# Mutating a minibinder against a bacterial chemotaxis protein

The site on this bacterial chemotaxis protein asks a binder to cover a broad, mostly nonpolar surface of strands and helices while satisfying scattered charges and exposed backbone groups. The starting binder is a helical protein of 93 residues.

Target sequence: MLNTWPQKYRTRFVDRFKKDFQEMTDRSKERFEGTVYSLLVDVNGYIPVHHRATSQPITGDRDKDLLYSRDQRLYNSNETEKRRASHTERFLLQTYIRDTGEILNDLSVPVYVNGKHWGAVVMGFNPDLLLA

Starting binder: MSRKARRRRARRFYRLLLEMAGKPYDPAFDQRPMNKEMAKEFMLEAFDMEDKIPGIDKKELKKMRKEFKKNPMGEVQDMLDNQDEFAEELLEN

Co-folded model of the target and the binder:
Amino acid sequence: MLNTWPQKYRTRFVDRFKKDFQEMTDRSKERFEGTVYSLLVDVNGYIPVHHRATSQPITGDRDKDLLYSRDQRLYNSNETEKRRASHTERFLLQTYIRDTGEILNDLSVPVYVNGKHWGAVVMGFNPDLLLA
Amino acid sequence: MSRKARRRRARRFYRLLLEMAGKPYDPAFDQRPMNKEMAKEFMLEAFDMEDKIPGIDKKELKKMRKEFKKNPMGEVQDMLDNQDEFAEELLEN
């Protein structure tokens, strides 16, 4: 655990896979206009890799850091964040208020590694996108 | 609860979320049909993301894709009908 704000947690996973997963998640986010994020979260709510634009170093300006320094953080401060990470349904769609004030839909699909529930793919998007 | 009742409930909660966030609500929102094709595309993208994860359980992923392909629009409808909303937690403190 690092003594930072936002609170950061460094893992060997981050050090080894950051570049490849960031490219994967950025490509996924860009596939549909109006997507805000497309990320991996473990069962505890830890997001090791965030999009490039929102993985900026901590500046000390809390408003800026909340928006742009979002990688390597634990997201478990409410039931929405806990459920998207730990559920074992086939799909979970939730509407919630993001910590940045945005109202989003979050689509969560569980990820299994070697028969164990690792976490989920989570995609956040403007709820308007599901309206014709 | 019927599909129509669940849809009305979801739209009411979204309206309430907008009000709590101080954002305008478009009354035409209640009249717009759901974009199920877009919902399907998001669900398929999640599988594509999973397929790229080193060590992913390929058998489980293949099983999930197979189940989805049996009735993609049914899967989409089930997801939309069971959309989970947190507005009640905010109202209850």

All structures and outcomes here are computed predictions, not measurements. Each design is made from and compared with the reference, the best design so far, and its mutations carry forward only if it becomes the new reference.

## Leucine in place of Pro33, valine in place of Phe42, threonine in place of Asp57

The binder's loop residues Pro33 and Asp57 form backbone hydrogen bonds with target Ala132 and Tyr112, respectively. Phe42, in helix 3, rests against target Phe32, Met123, Phe125 and Leu129. The result is a large predicted loss. No reliable binding pose emerges, so contacts cannot identify the cause.

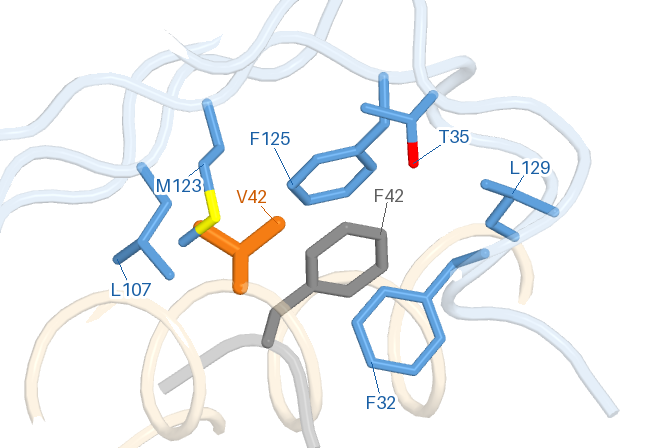
Valine in place of Phe42, overlaid on the reference pose near target Phe32 and Phe125, with the old side chain gray, the new one orange and target residues blue. Only one of the repeated predictions is pictured each time, with dashes for its possible hydrogen bonds; the text goes by what most predictions agree on, which may be fewer bonds.

## Leucine in place of Asn35 and Asp84, phenylalanine in place of Met49 and Ile56

Met49, in helix 3, nestles among target Met24, Ser28, Leu39 and Val121. In the binder's loops, Asn35 pairs backbones with target Leu130, while Ile56 and Asp84 only graze the surface. This design is expected to be a much weaker binder. Its placement is uncertain; a rigid ring may fit poorly where flexible methionine sits.

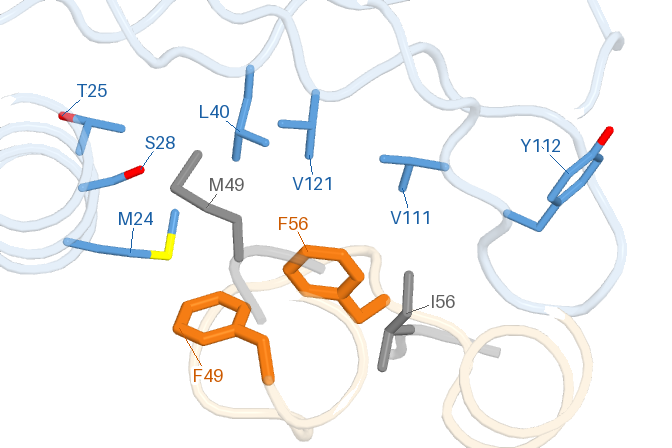
Phenylalanine in place of Met49 and Ile56, overlaid on the reference pose near target Met24, Val111 and Tyr112.

## Tyrosine in place of Lys23, phenylalanine in place of Ile53, arginine in place of Glu89

Loop residue Ile53 touches target Leu40 and Val111. The binder's Lys23, also in a loop, makes marginal contact, and its Glu89 in helix 6 makes none that lasts. The mutations are predicted to destabilize the complex. The new phenylalanine additionally reaches target Phe13, Phe21, Val113 and Trp118, but binder Tyr14 loses target Ile103 and Pro127. Losses elsewhere may outweigh the local packing.

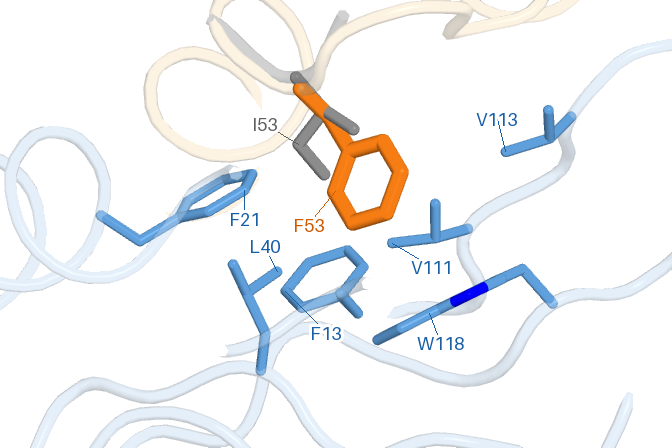
Phenylalanine in place of Ile53, among target Phe13, Phe21 and Trp118.

## Phenylalanine in place of Leu17, methionine in place of Phe42, arginine in place of Phe68

Leu17, in helix 1, covers target Thr95, Ile97 and Ile103. Binder Phe42 occupies the patch around target Phe125, and Phe68 in helix 4 meets target Phe91. A large predicted loss follows, with no dependable pose. Putting a charge into an aromatic contact could be costly, though that mutation is not tested alone.

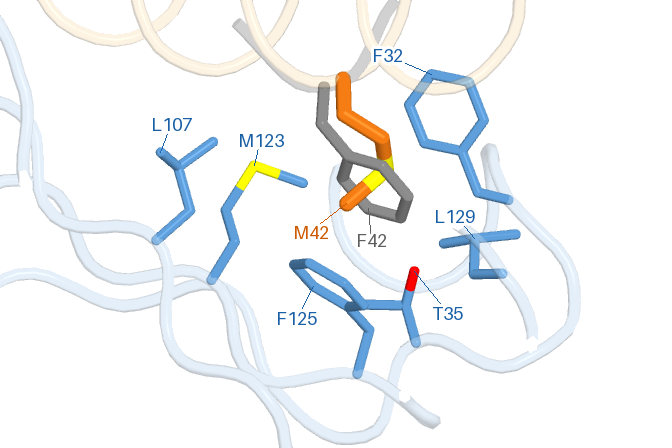
Methionine in place of Phe42, near target Phe32, Met123 and Phe125.

## Tryptophan in place of Phe29, isoleucine in place of Pro54, valine in place of Asp57

Phe29, in helix 2, leans on target Leu131. Loop residues Pro54 and Asp57 meet target Phe21 and Tyr112, with the aspartate also bonding to the backbone of target Gly115. The design is expected to bind much more weakly. It cannot be placed reliably, perhaps because two branched side chains reshape the loop.

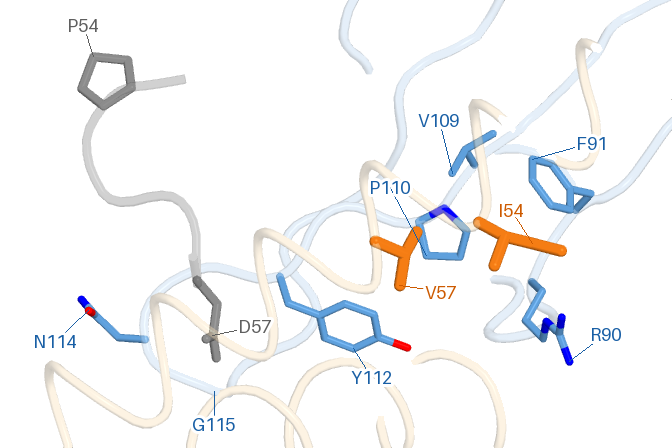
Valine in place of Asp57 and isoleucine in place of Pro54, overlaid on the reference pose near target Tyr112 and Gly115.

## Lysine in place of Leu18, valine in place of Pro33, alanine in place of Asp84 and Glu89

Leu18, in helix 1, contacts target Ile103, and binder Pro33 holds target Ala132. The binder's two acidic residues make little or no contact. This set is predicted to destabilize the complex greatly. None of the new residues keeps a steady contact, and binder Tyr14, Leu17 and Arg32 lose interactions, suggesting that both helix 1 and the loop before helix 3 loosen.

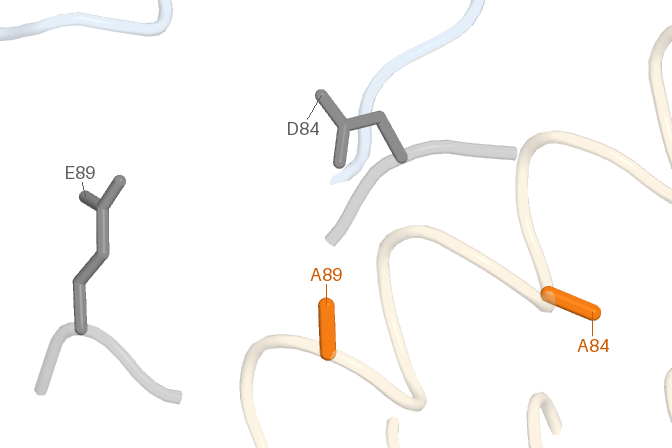
Alanine in place of binder Asp84 and Glu89, with the old binder overlaid on the new pose and no target residue near enough to draw.

## Asparagine in place of Met34, valine in place of Phe42, lysine in place of Glu67

Loop residue Met34 lies against target Leu130 and Leu131, binder Phe42 fills its nonpolar patch, and Glu67 in helix 4 brushes target Arg90. Predicted binding is about unchanged. The asparagine hydrogen-bonds to the backbone of target Leu130 and Ala132, the valine retains target Phe32 and Phe125, and the lysine brings like charge near target Arg90. New bonds may offset lost packing. Valine is tolerated here, which hints that its earlier loss involves the accompanying loop mutations.

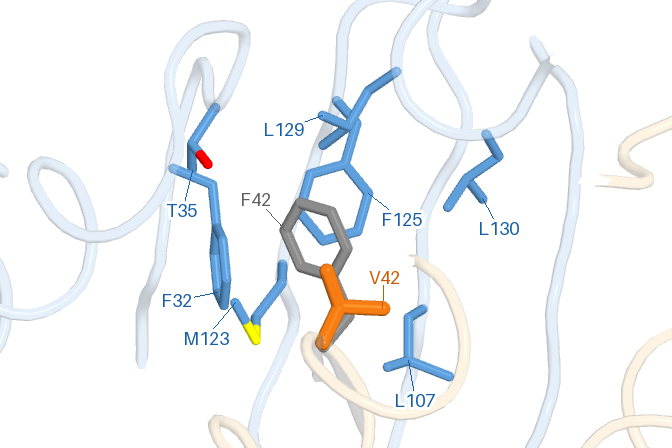
Valine in place of Phe42, near target Phe32, Phe125 and Leu130.

## Leucine in place of Lys52, phenylalanine in place of Pro54, serine in place of Ile56

Lys52 ends helix 3 against target Met24. In the following loop, Pro54 meets target Phe21, and binder Ile56 skims target Val111 and Tyr112. The outcome is a large predicted loss. No trustworthy pose is available to explain it, although removing proline may free a loop that needs restraint.

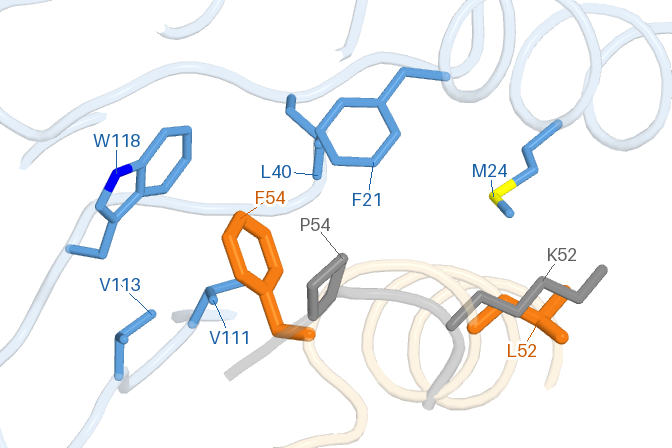
Phenylalanine in place of Pro54 and leucine in place of Lys52, near target Phe21 and Met24.

## Glutamine in place of Met43, lysine in place of Glu50, valine in place of Leu90

In helix 3, Met43 touches target Phe91 and Glu50 lies across target Val111 and Val121. Binder Leu90, in helix 6, has no steady partner. The design is expected to be a weaker binder. The lysine bonds to the backbone of target Pro110, but the glutamine hardly reaches target Phe91, and binder Phe47 loses that ring too. Poorer nonpolar cover is a plausible cause.

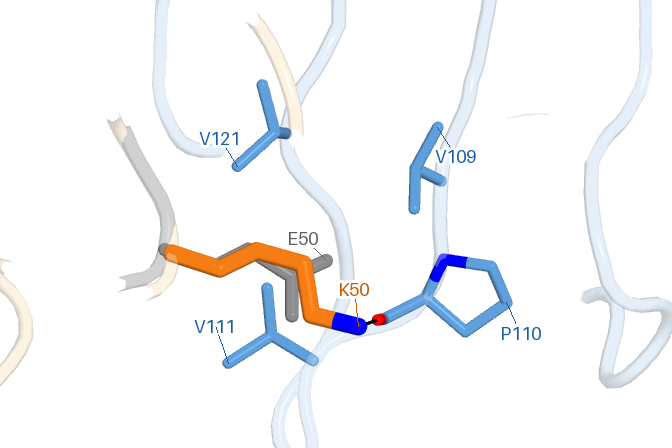
Lysine in place of Glu50, beside target Val109, Pro110 and Val111.

## Phenylalanine in place of Leu18 and Ile53, lysine in place of Gln83, glutamate in place of Asp84

Binder Leu18 touches target Ile103, and binder Ile53 touches target Leu40 and Val111. Loop residue Gln83 meets target Leu93 and hydrogen-bonds to target Thr95 and Asn105, while neighboring Asp84 scarcely engages. The result is a predicted gain, and this design becomes the reference.

Binder Phe18 stays on target Ile103, the lysine keeps target Leu93 and Thr95, and the glutamate has no lasting partner. Binder Phe53 reaches the same aromatic cluster as in the earlier losing design, so the benefit may come from the other mutations.

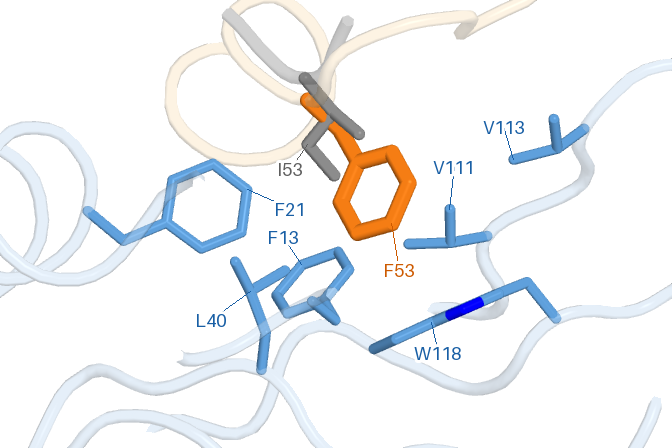
Phenylalanine in place of Ile53, with target Phe13, Phe21, Leu40 and Trp118.

## Phenylalanine in place of Met38, tryptophan in place of Lys52, tyrosine in place of Leu90

At opposite ends of helix 3, Met38 and Lys52 contact target Leu130 and Met24, while binder Leu90 is free of the target. The mutations are predicted to destabilize the complex severely. The pose is unresolved, and crowding by the larger rings is only a possibility.

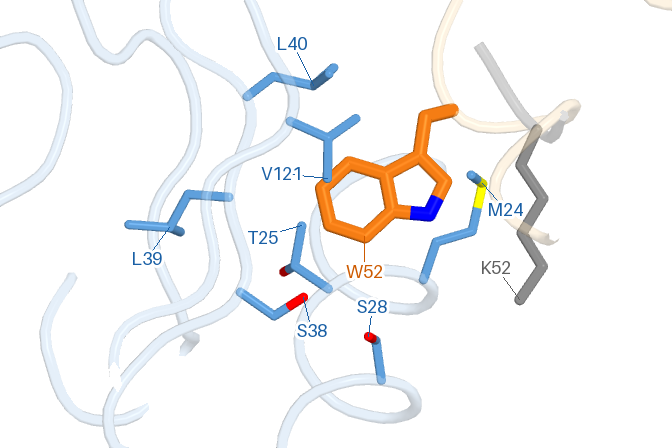
Tryptophan in place of Lys52, near target Met24, Thr25 and Ser28.

## Methionine in place of Ala39, isoleucine in place of Phe47, tyrosine in place of Asn82

In helix 3, Ala39 grazes target Leu130 and Phe47 rests on target Phe91. Asn82, in helix 5, just reaches the target's Glu89 and Phe91. Expected binding stays about level. The methionine packs against target Leu93, Phe125 and Leu130, the isoleucine keeps target Phe91, and the tyrosine hydrogen-bonds to target Glu89. The contacts do not explain why no gain follows.

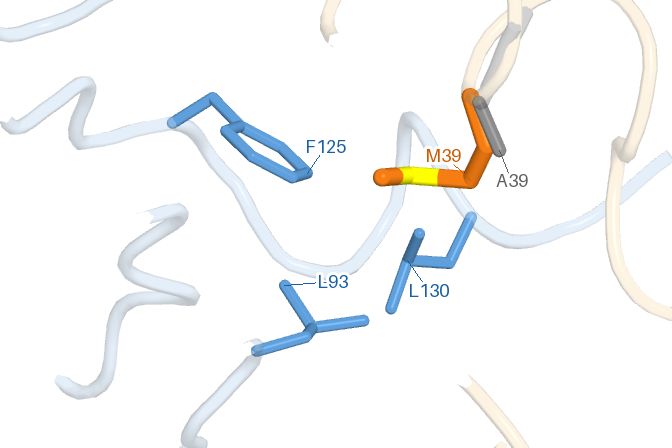
Methionine in place of Ala39, among target Leu93, Phe125 and Leu130.

## Glycine in place of Met38, tryptophan in place of Met64, leucine in place of Asn82

Binder Met38 touches target Leu130, Met64 in helix 4 skims target Arg90, and binder Asn82 is at the fringe. The design is predicted to be roughly neutral. The glycine gives up most of that contact, the tryptophan stays peripheral, and the leucine settles on target Glu89 and Leu92, possibly compensating.

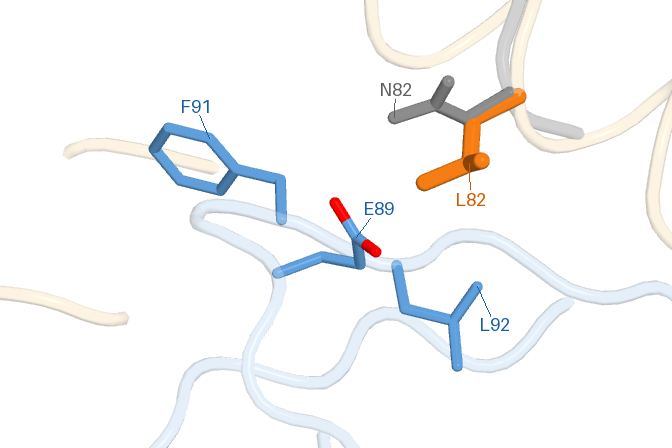
Leucine in place of Asn82, beside target Glu89, Phe91 and Leu92.

## Methionine in place of Phe29, tyrosine in place of Met43, valine in place of Glu50

In the reference, Phe29 covers target Pro127 and Leu131, while binder Met43 and Glu50 meet target Phe91 and Val111. This is a predicted loss. The tyrosine adds target Val109 and the valine adds target Val121, but the methionine lets go of target Pro127. Helix 1 also sheds contacts with target Tyr96 and Ile97, so the binder may sit less well overall.

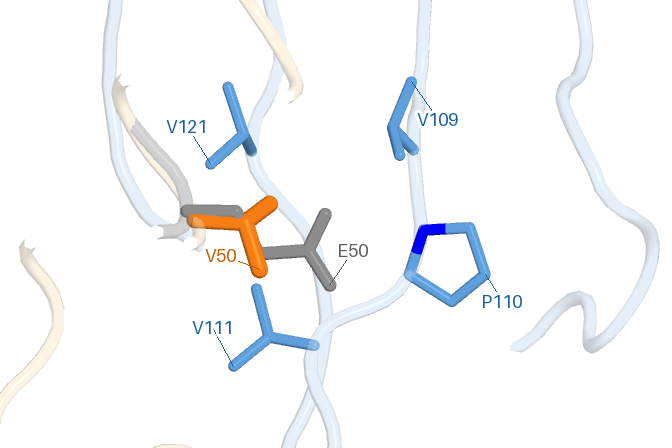
Valine in place of Glu50, near target Val111 and Val121.

## Tyrosine in place of Phe29, valine in place of Ala39, arginine in place of Glu75

Binder Phe29 lies on target Pro127 and Leu131, and binder Ala39 is close to target Leu130. Glu75, in helix 5, forms a salt bridge with target Arg90. A weaker binder is expected. The tyrosine trades target Leu131 for a hydrogen bond to target Asp128, the valine contacts target Leu130, and the arginine finds no partner. Losing the salt bridge probably contributes.

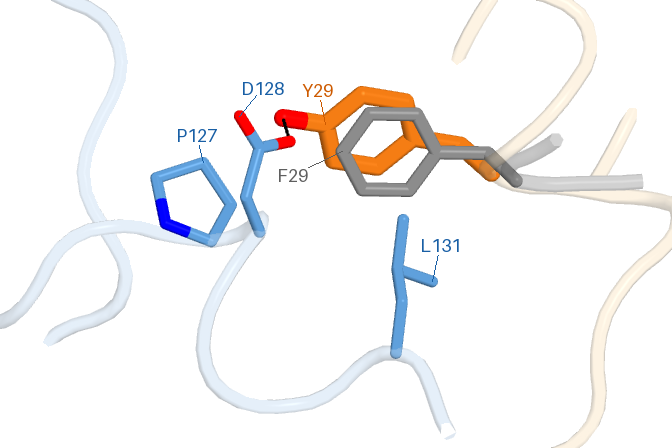
Tyrosine in place of Phe29, beside target Pro127, Asp128 and Leu131.

## Leucine in place of Met38, phenylalanine in place of Met49, glycine in place of Phe53

Binder Met38 meets target Leu130, binder Met49 lodges among residues including target Met24, Leu39 and Val121, and binder Phe53 fills the aromatic cluster. The predicted loss is large, and no convincing pose remains. Glycine removes a nonpolar anchor, and a ring at binder position 49 may again fit poorly.

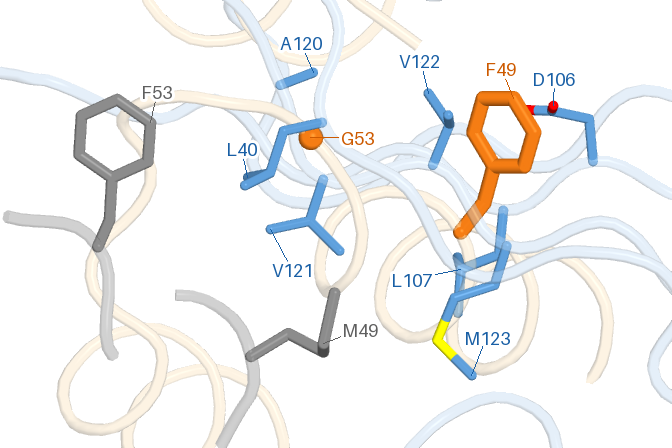
Phenylalanine in place of Met49 and glycine in place of Phe53, overlaid on the reference pose near target Leu40, Val121 and Met123.

## Glutamate in place of Asp48, isoleucine in place of Phe53, aspartate in place of Glu84

Asp48, in helix 3, forms a salt bridge with target Arg31. Binder Phe53 sits in the aromatic cluster, and binder Glu84 has no steady contact. The mutations are predicted to stabilize the complex, and this design becomes the reference.

The isoleucine touches only target Leu40 and Val111, neither new acid holds the target, and binder Glu60 regains target Tyr112. These contacts do not readily explain the gain, but they suggest that the ring's extra reach is dispensable.

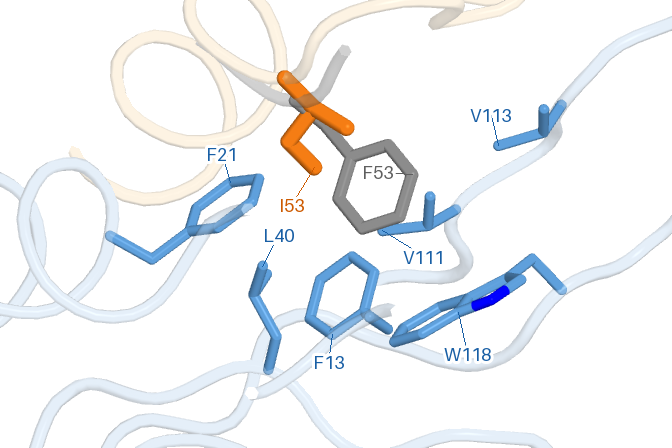
Isoleucine in place of Phe53, with target Phe21, Leu40, Val111 and Trp118.

## What this target wants from a binder

Best design overall: MSRKARRRRARRFYRLLFEMAGKPYDPAFDQRPMNKEMAKEFMLEAFEMEDKIPGIDKKELKKMRKEFKKNPMGEVQDMLDNKDEFAEELLEN

This design carries phenylalanine in place of Leu18, glutamate in place of Asp48 and lysine in place of Gln83, with positions 53 and 84 back at their starting residues. It is expected to be a much stronger binder than the start, though no design isolates any one mutation's share.

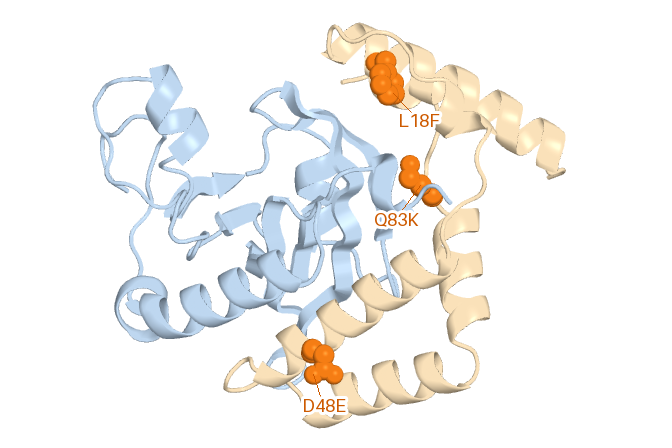
The whole final complex, with the target pale blue, the binder pale orange and side chains that differ from the start as orange spheres.

The predictions favor a nonpolar face on helix 3. Binder Phe42 lies by target Phe32 and Phe125, although valine is tolerated in one combination. Flexible Met49 fits between the target's helix and strands, and isoleucine suffices at binder position 53. The binder's Met43, Phe47, Phe68 and Met79 surround target Phe91, while its Leu17, Phe18 and Ala21 cover target Ile97 and Ile103.

At the edges, the predictions favor phenylalanine at binder position 29, an acid at 75 facing target Arg90, and a long hydrogen-bonding side chain at 83 for target Thr95. They also favor keeping the loops in which binder Pro33, Asn35 and Asp57 pair with the target's backbone.

Mutations to avoid, with the caveat that all appear only in combinations, are a ring at binder position 49, a nonpolar residue in place of Lys52, replacement of Pro33, Pro54 or Asp57, joint replacement of Met43 and Glu50, and charge reversal at Glu75. Extra bulk or extra contact does not reliably bring a predicted gain.